# Side-chain substitutions in a minibinder against a Novosphingobium transcriptional regulator

An arginine flanked by leucines marked the binding site on the target, a transcriptional regulator from Novosphingobium. The site was largely helical, mixing hydrophobic and charged side chains, and the design facing it was a 91-residue minibinder. All structures and effects reported here came from computational prediction, and real binding may differ.

Target sequence: MPDPGLKIAQELMADADARHVIAELSCWYDDKIPYAREVARDIGMPVEQLRGILQRLIAGGYATYGPLFREDDGMPIGSSYWLTETGEQLRLVMPGFAQAVLSR

Starting binder sequence: GSIEELIKFAVDINVDEIIKVFKELLKKGKEKEAENYAKFALLLLAKKYIDEGLSKEELKEKLREIIDKVGDGLNDKLKDFLEKNFGIDFN

Here is the predicted structure of the unmutated complex.
Amino acid sequence: MPDPGLKIAQELMADADARHVIAELSCWYDDKIPYAREVARDIGMPVEQLRGILQRLIAGGYATYGPLFREDDGMPIGSSYWLTETGEQLRLVMPGFAQAVLSR
Amino acid sequence: GSIEELIKFAVDINVDEIIKVFKELLKKGKEKEAENYAKFALLLLAKKYIDEGLSKEELKEKLREIIDKVGDGLNDKLKDFLEKNFGIDFN
């Protein structure tokens, strides 16, 4: 059976903008996860382009969309995106990740 | 997709680069990410060495050297992880 997540990964890996997003996106265990508009600003990418890439990542199981909570009372304050464990694995094997880490 | 299926995207695997990335992630305070990076990088290296035809003993020695270079208290965790995924006995 073909793995639809693998096909999505192949498409993402062929897209330099997608690789940039994968390299910079937060992980689930990060202390602070920025909103999509903040990620788009930091990367220098139109937010609608970023959201399109994020939807492809979600479709492949490499990212998830979820609520953000205020620390003091636990109230939901918005939503954002982060890499899943499988998304971390994709980031590790993708071309250019090491360079991204070392050049920052 | 499983890690084994994602290995197809790994064009070059460089041990010195892996160590540099690992140390840089630790320097940036990203301890969990660094640990995950080391585990997955070692899986990729093991697969590469197996594909290159290394014997079980050659594989064990190569991986042990890399695990020692990673260090930072992760030796047992990395050995356990590789034993679970490849059946390599480091003892």

Each mutant was made from and compared with the baseline, the best design up to that point. Substitutions always refer to the binder.

## E33D/F40K

E33D/F40K was predicted to be strongly deleterious and could not be placed reliably on the target. On the binder's third helix, E33 had formed a salt bridge with target R91, while F40 lay against target Q89 and L92. Shortening the acid or putting charge beside a leucine could each have been responsible.

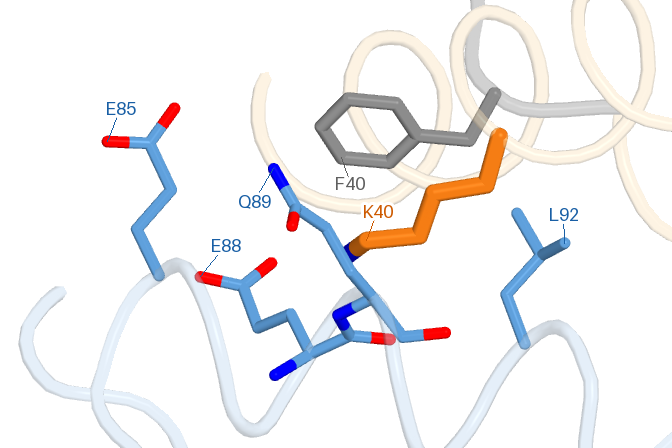
F40K overlaid on the earlier design's pose near target E85, E88, Q89 and L92, with the old side chain gray, the new one orange and target residues blue. In every panel, a dashed line is a polar contact in that particular model; the text follows the consensus of the predictions, so the two can differ.

## G1R

The predicted effect of G1R was neutral. The N-terminal glycine had made a backbone hydrogen bond to target D3. Arginine formed a salt bridge there, hydrogen-bonded to the target's G60 backbone and touched its G5, L6, Y62 and T86. These extra contacts brought no evident advantage, and glycine was retained.

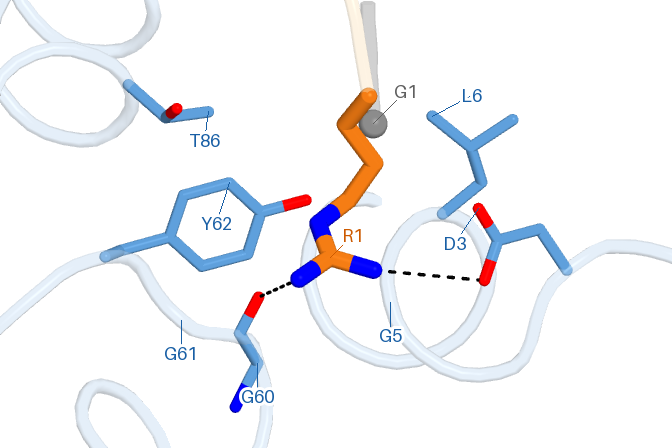
G1R with target D3, G5, L6, G60, Y62 and T86.

## E24D

E24D was expected to reduce affinity, and its binding mode was uncertain. E24, on the second helix, had rested against target V101. Since aspartate keeps the charge but is a methylene shorter, glutamate's reach probably mattered.

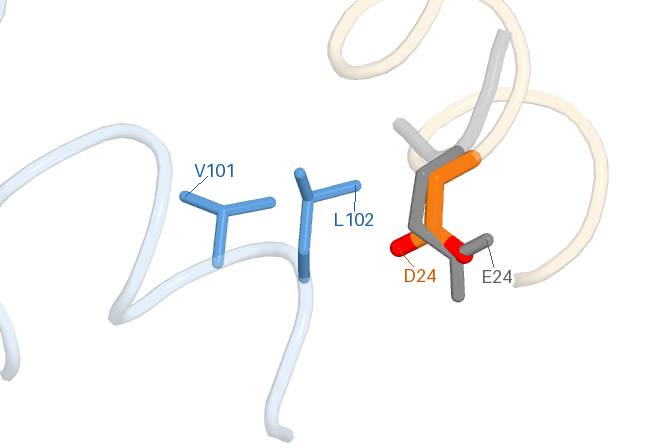
E24D beside target V101 and L102.

## F9W/Y37F

F9W/Y37F was predicted to impair binding severely, leaving no dependable model of the complex. F9, on the first helix, had contacted target L6, A9, Q10 and M13, while Y37, on the third, met target L92 and F97. The added bulk at 9 could not be separated from the lost hydroxyl at 37.

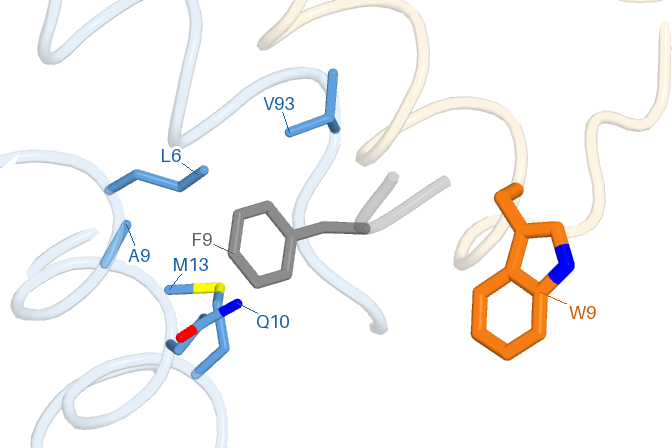
F9W overlaid on the earlier pose near target L6, A9, Q10 and M13.

## Y37K/L44K

For Y37K/L44K, the predicted effect was strongly negative, with no clear binding orientation. Both original residues had faced hydrophobic surface, L44 touching target L92 and V93 from the third helix. Lysines there would presumably be costly to strip of water.

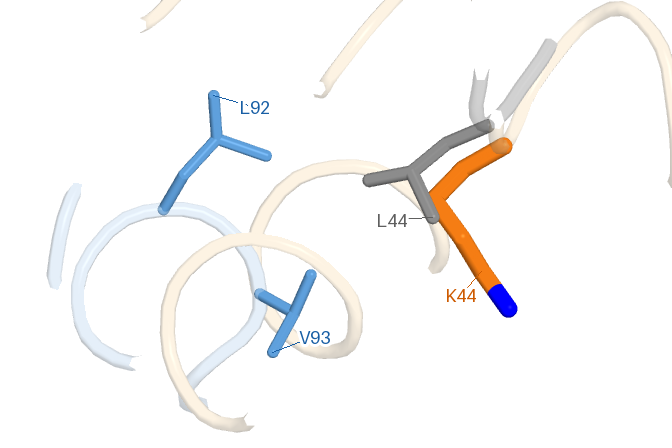
L44K overlaid on the earlier pose beside target L92 and V93.

## F9S/E17A

F9S/E17A was expected to reduce affinity sharply and yielded no trustworthy complex. Serine removed the ring facing the target's first helix, and alanine trimmed the second-helix side chain that had touched target A98. Either truncation may have sacrificed useful packing.

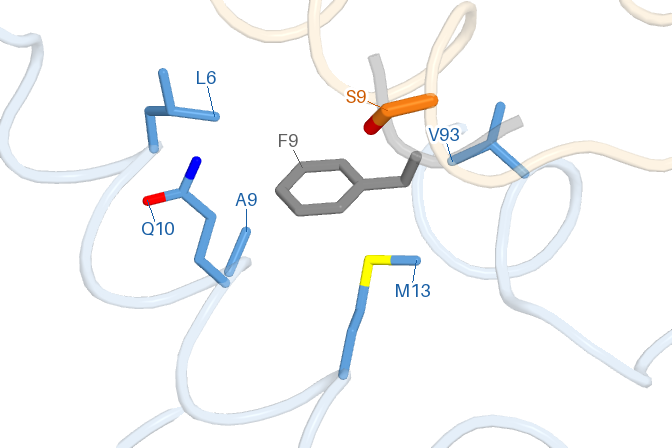
F9S near target L6, A9, Q10 and M13.

## E5N/E17W

E5N/E17W was predicted to be deleterious, and its placement was unresolved. Binder E5, on the first helix, had touched target L6 and lain close to the like-charged target D3. Any relief from neutralizing it was apparently outweighed, perhaps by the bulky tryptophan facing target A98.

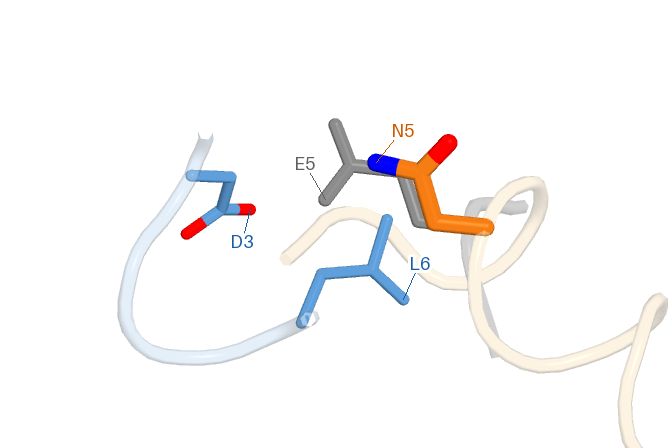
E5N beside target D3 and L6.

## F9H/Y37F

A large negative effect was predicted for F9H/Y37F, again without a reliable complex. Histidine put a polar ring opposite target L6 and M13. Y37F had now featured in both this mutant and F9W/Y37F, casting suspicion on the loss of polarity near target L92 and F97, although it was never tested alone.

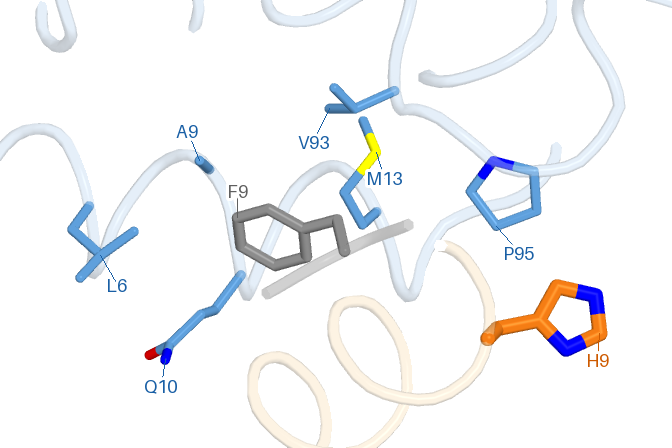
F9H overlaid on the earlier pose near target L6, A9, Q10 and M13.

## F9I/Y37H

F9I/Y37H was predicted to improve binding and became the baseline. Of the earlier target partners, I9 kept only Q10 and H37 only L92, so added packing did not explain the gain. Binder K28 was no longer near the like-charged target R104, which may have helped. Neither substitution could be credited individually, but an aromatic ring at 9 was evidently dispensable.

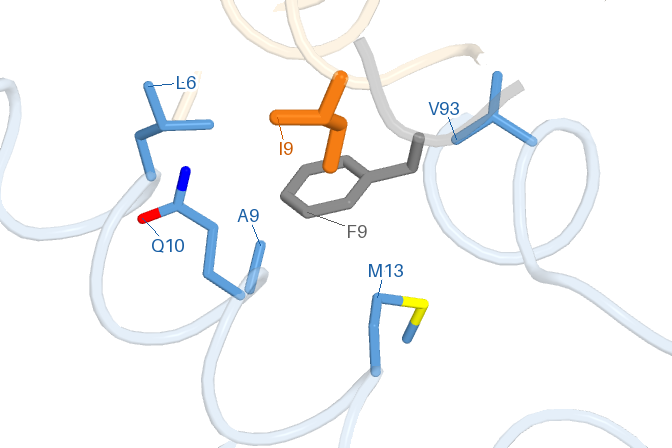
F9I with target L6, A9, Q10, M13 and V93.

## E33Y

E33Y was predicted to be highly deleterious, and the binder lost its well-defined placement. Tyrosine could not supply the negative charge that had paired with target R91, and its ring may also have crowded target Y29.

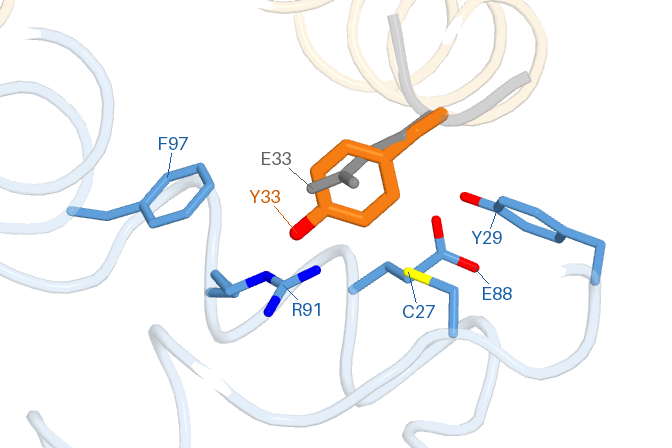
E33Y overlaid on the earlier pose near target Y29, R91 and F97.

## E5H/L25F

The predicted effect of E5H/L25F was negative. Where E5 had simply touched target D3, H5 hydrogen-bonded to it and reached target L6. On the second helix, F25 added target F97 to the leucine's contact with target V101. However, binder I3, I9 and E24 lost touch with target Q89, Q10 and L102, respectively, suggesting that local gains disturbed the wider fit.

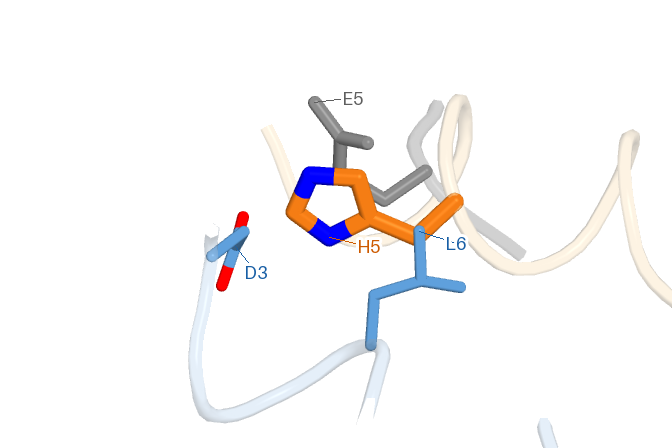
E5H beside target D3 and L6.

## E5D/F40Y

E5D/F40Y was expected to enhance affinity greatly and was adopted as the baseline. D5 reached target L6 while remaining near the like-charged target D3. Y40 kept the phenylalanine's contacts with target E88 and Q89 but not E85, and binder N36 lost its hydrogen bond to target E88. A hydroxyl plausibly suited these polar neighbours, but the contacts neither explained so large a gain nor showed which substitution produced it.

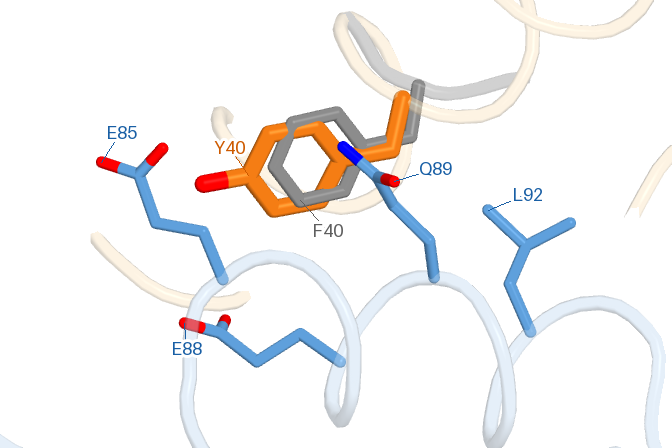
F40Y with target E85, E88, Q89 and L92.

## E33D

On its own, E33D was predicted to impair binding markedly. The salt bridge to target R91 disappeared, and D33 instead hydrogen-bonded to target Y29, close to the acidic target D30. Charge alone therefore seemed insufficient without glutamate's length.

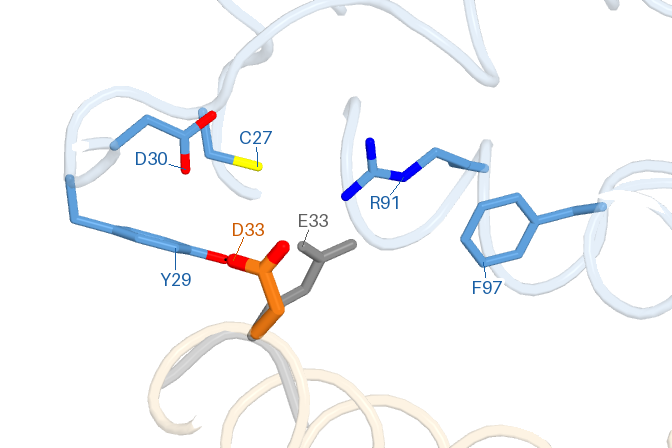
E33D near target Y29, D30 and R91.

## A10D/E33L

A10D/E33L was predicted to be strongly deleterious and gave no convincing complex. A10, in a binder loop, had touched target V93, an unpromising neighbour for a carboxylate. Leucine at 33 also removed the charge partner of target R91, so either change could have contributed.

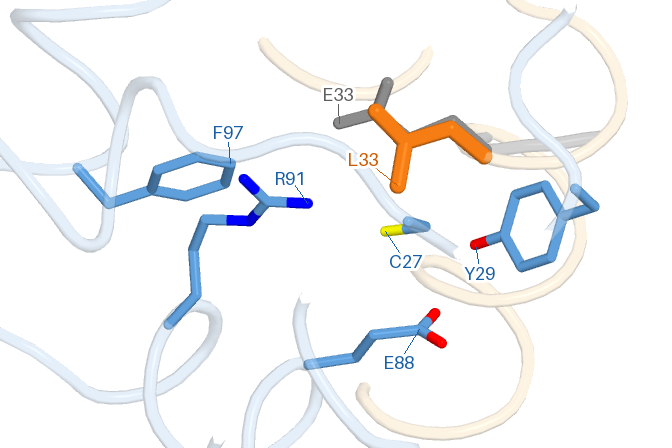
E33L near target Y29, E88, R91 and F97.

## L25F

L25F alone was expected to reduce affinity. Like leucine, phenylalanine contacted target V101, but binder E33 lost its salt bridge to target R91 and lay against target Y29. The larger ring may have shifted the binder enough to break that pairing.

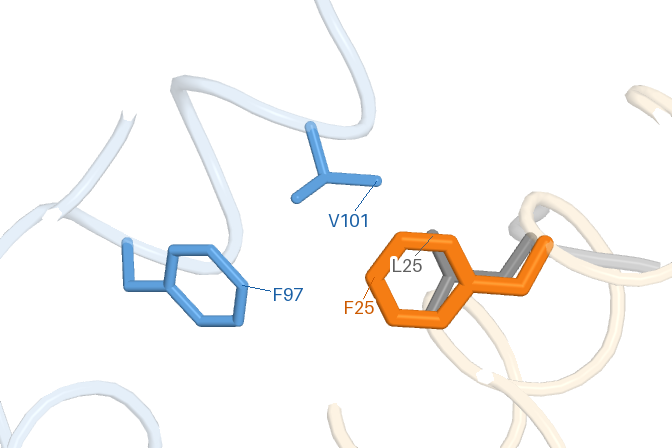
L25F beside target F97 and V101.

## K28L/N36R

For K28L/N36R, the predicted effect was sharply negative. On the second helix, L28 touched target R104 but gave up the lysine's hydrogen bond to the target's V101 backbone. On the third, R36 exchanged a hydrogen bond with target Y29 for a salt bridge to target E88 and contact with target W28. The new interactions apparently did not compensate.

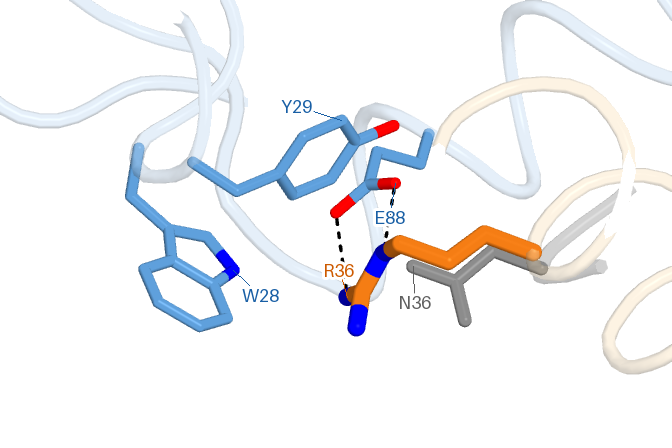
N36R with target W28, Y29 and E88.

## D5P/E33H

D5P/E33H was predicted to impair binding severely, with no credible placement. Proline may have distorted the binder's first helix opposite target L6, while histidine could not reproduce the salt bridge to target R91.

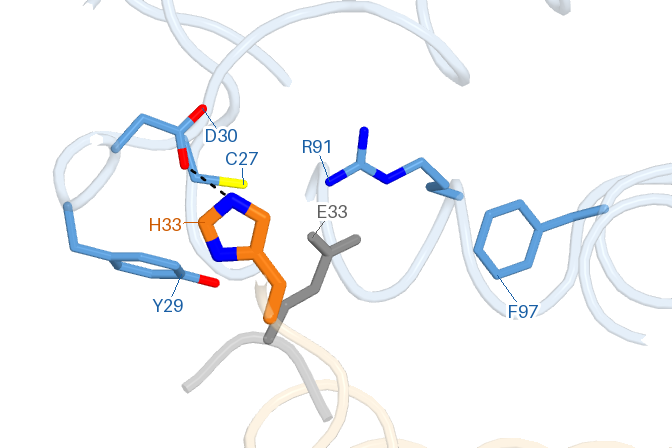
E33H near target Y29, D30 and R91.

## L44I

L44I was predicted to be beneficial and was carried forward. Both isomers only grazed target Q89, L92 and V93, so direct contacts did not account for the gain. Binder K30 was no longer close to target R104, possibly easing charge repulsion.

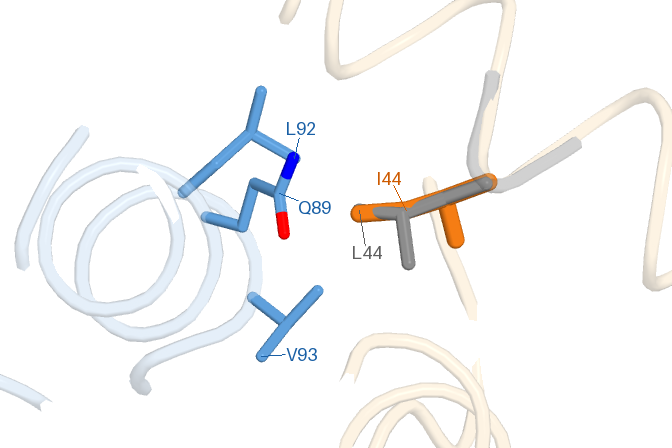
L44I near target Q89, L92 and V93.

## The resulting design

The best design combined E5D/F9I/Y37H/F40Y/L44I. It was expected to bind far better than the starting design, and its interface was modelled with confidence.

Final binder sequence: GSIEDLIKIAVDINVDEIIKVFKELLKKGKEKEAENHAKYALLILAKKYIDEGLSKEELKEKLREIIDKVGDGLNDKLKDFLEKNFGIDFN

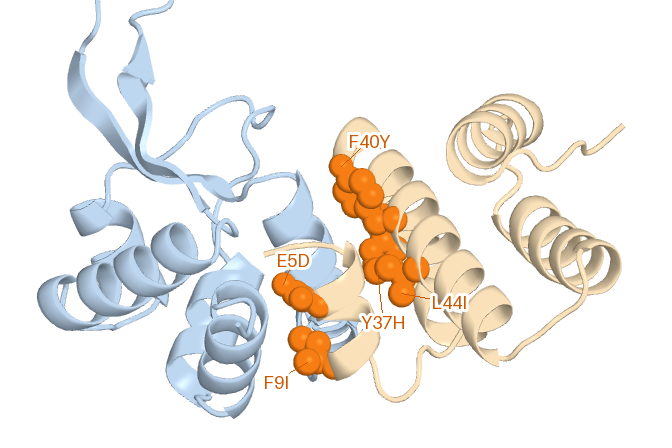
The final complex, with the target pale blue, the binder pale orange and side chains that differ from the start as orange spheres.

## What the predictions favored

The clearest preference was for glutamate at binder position 33, long enough to pair with target R91. Every mutant replacing it fared much worse. Along the second helix, the predictions favored E24 over aspartate and L25 over phenylalanine against target V101, with V21 touching the same residue and K28 hydrogen-bonding to its backbone.

On the third helix, the favored design placed polar rings at 37 and 40, histidine against target L92 and F97 and tyrosine against target E88 and Q89, with N36 hydrogen-bonded to target Y29 and isoleucine at 44. The first helix carried aspartate at 5 and isoleucine at 9, while its L6 met target Q89 and L90. The choices at 5, 9, 37 and 40 were supported only in pairs.

The predictions argued against shortening the acids at 24 and 33, enlarging residue 25 and, less directly, introducing charge beside target L92 and V93. Extra contacts alone did not signal better predicted binding.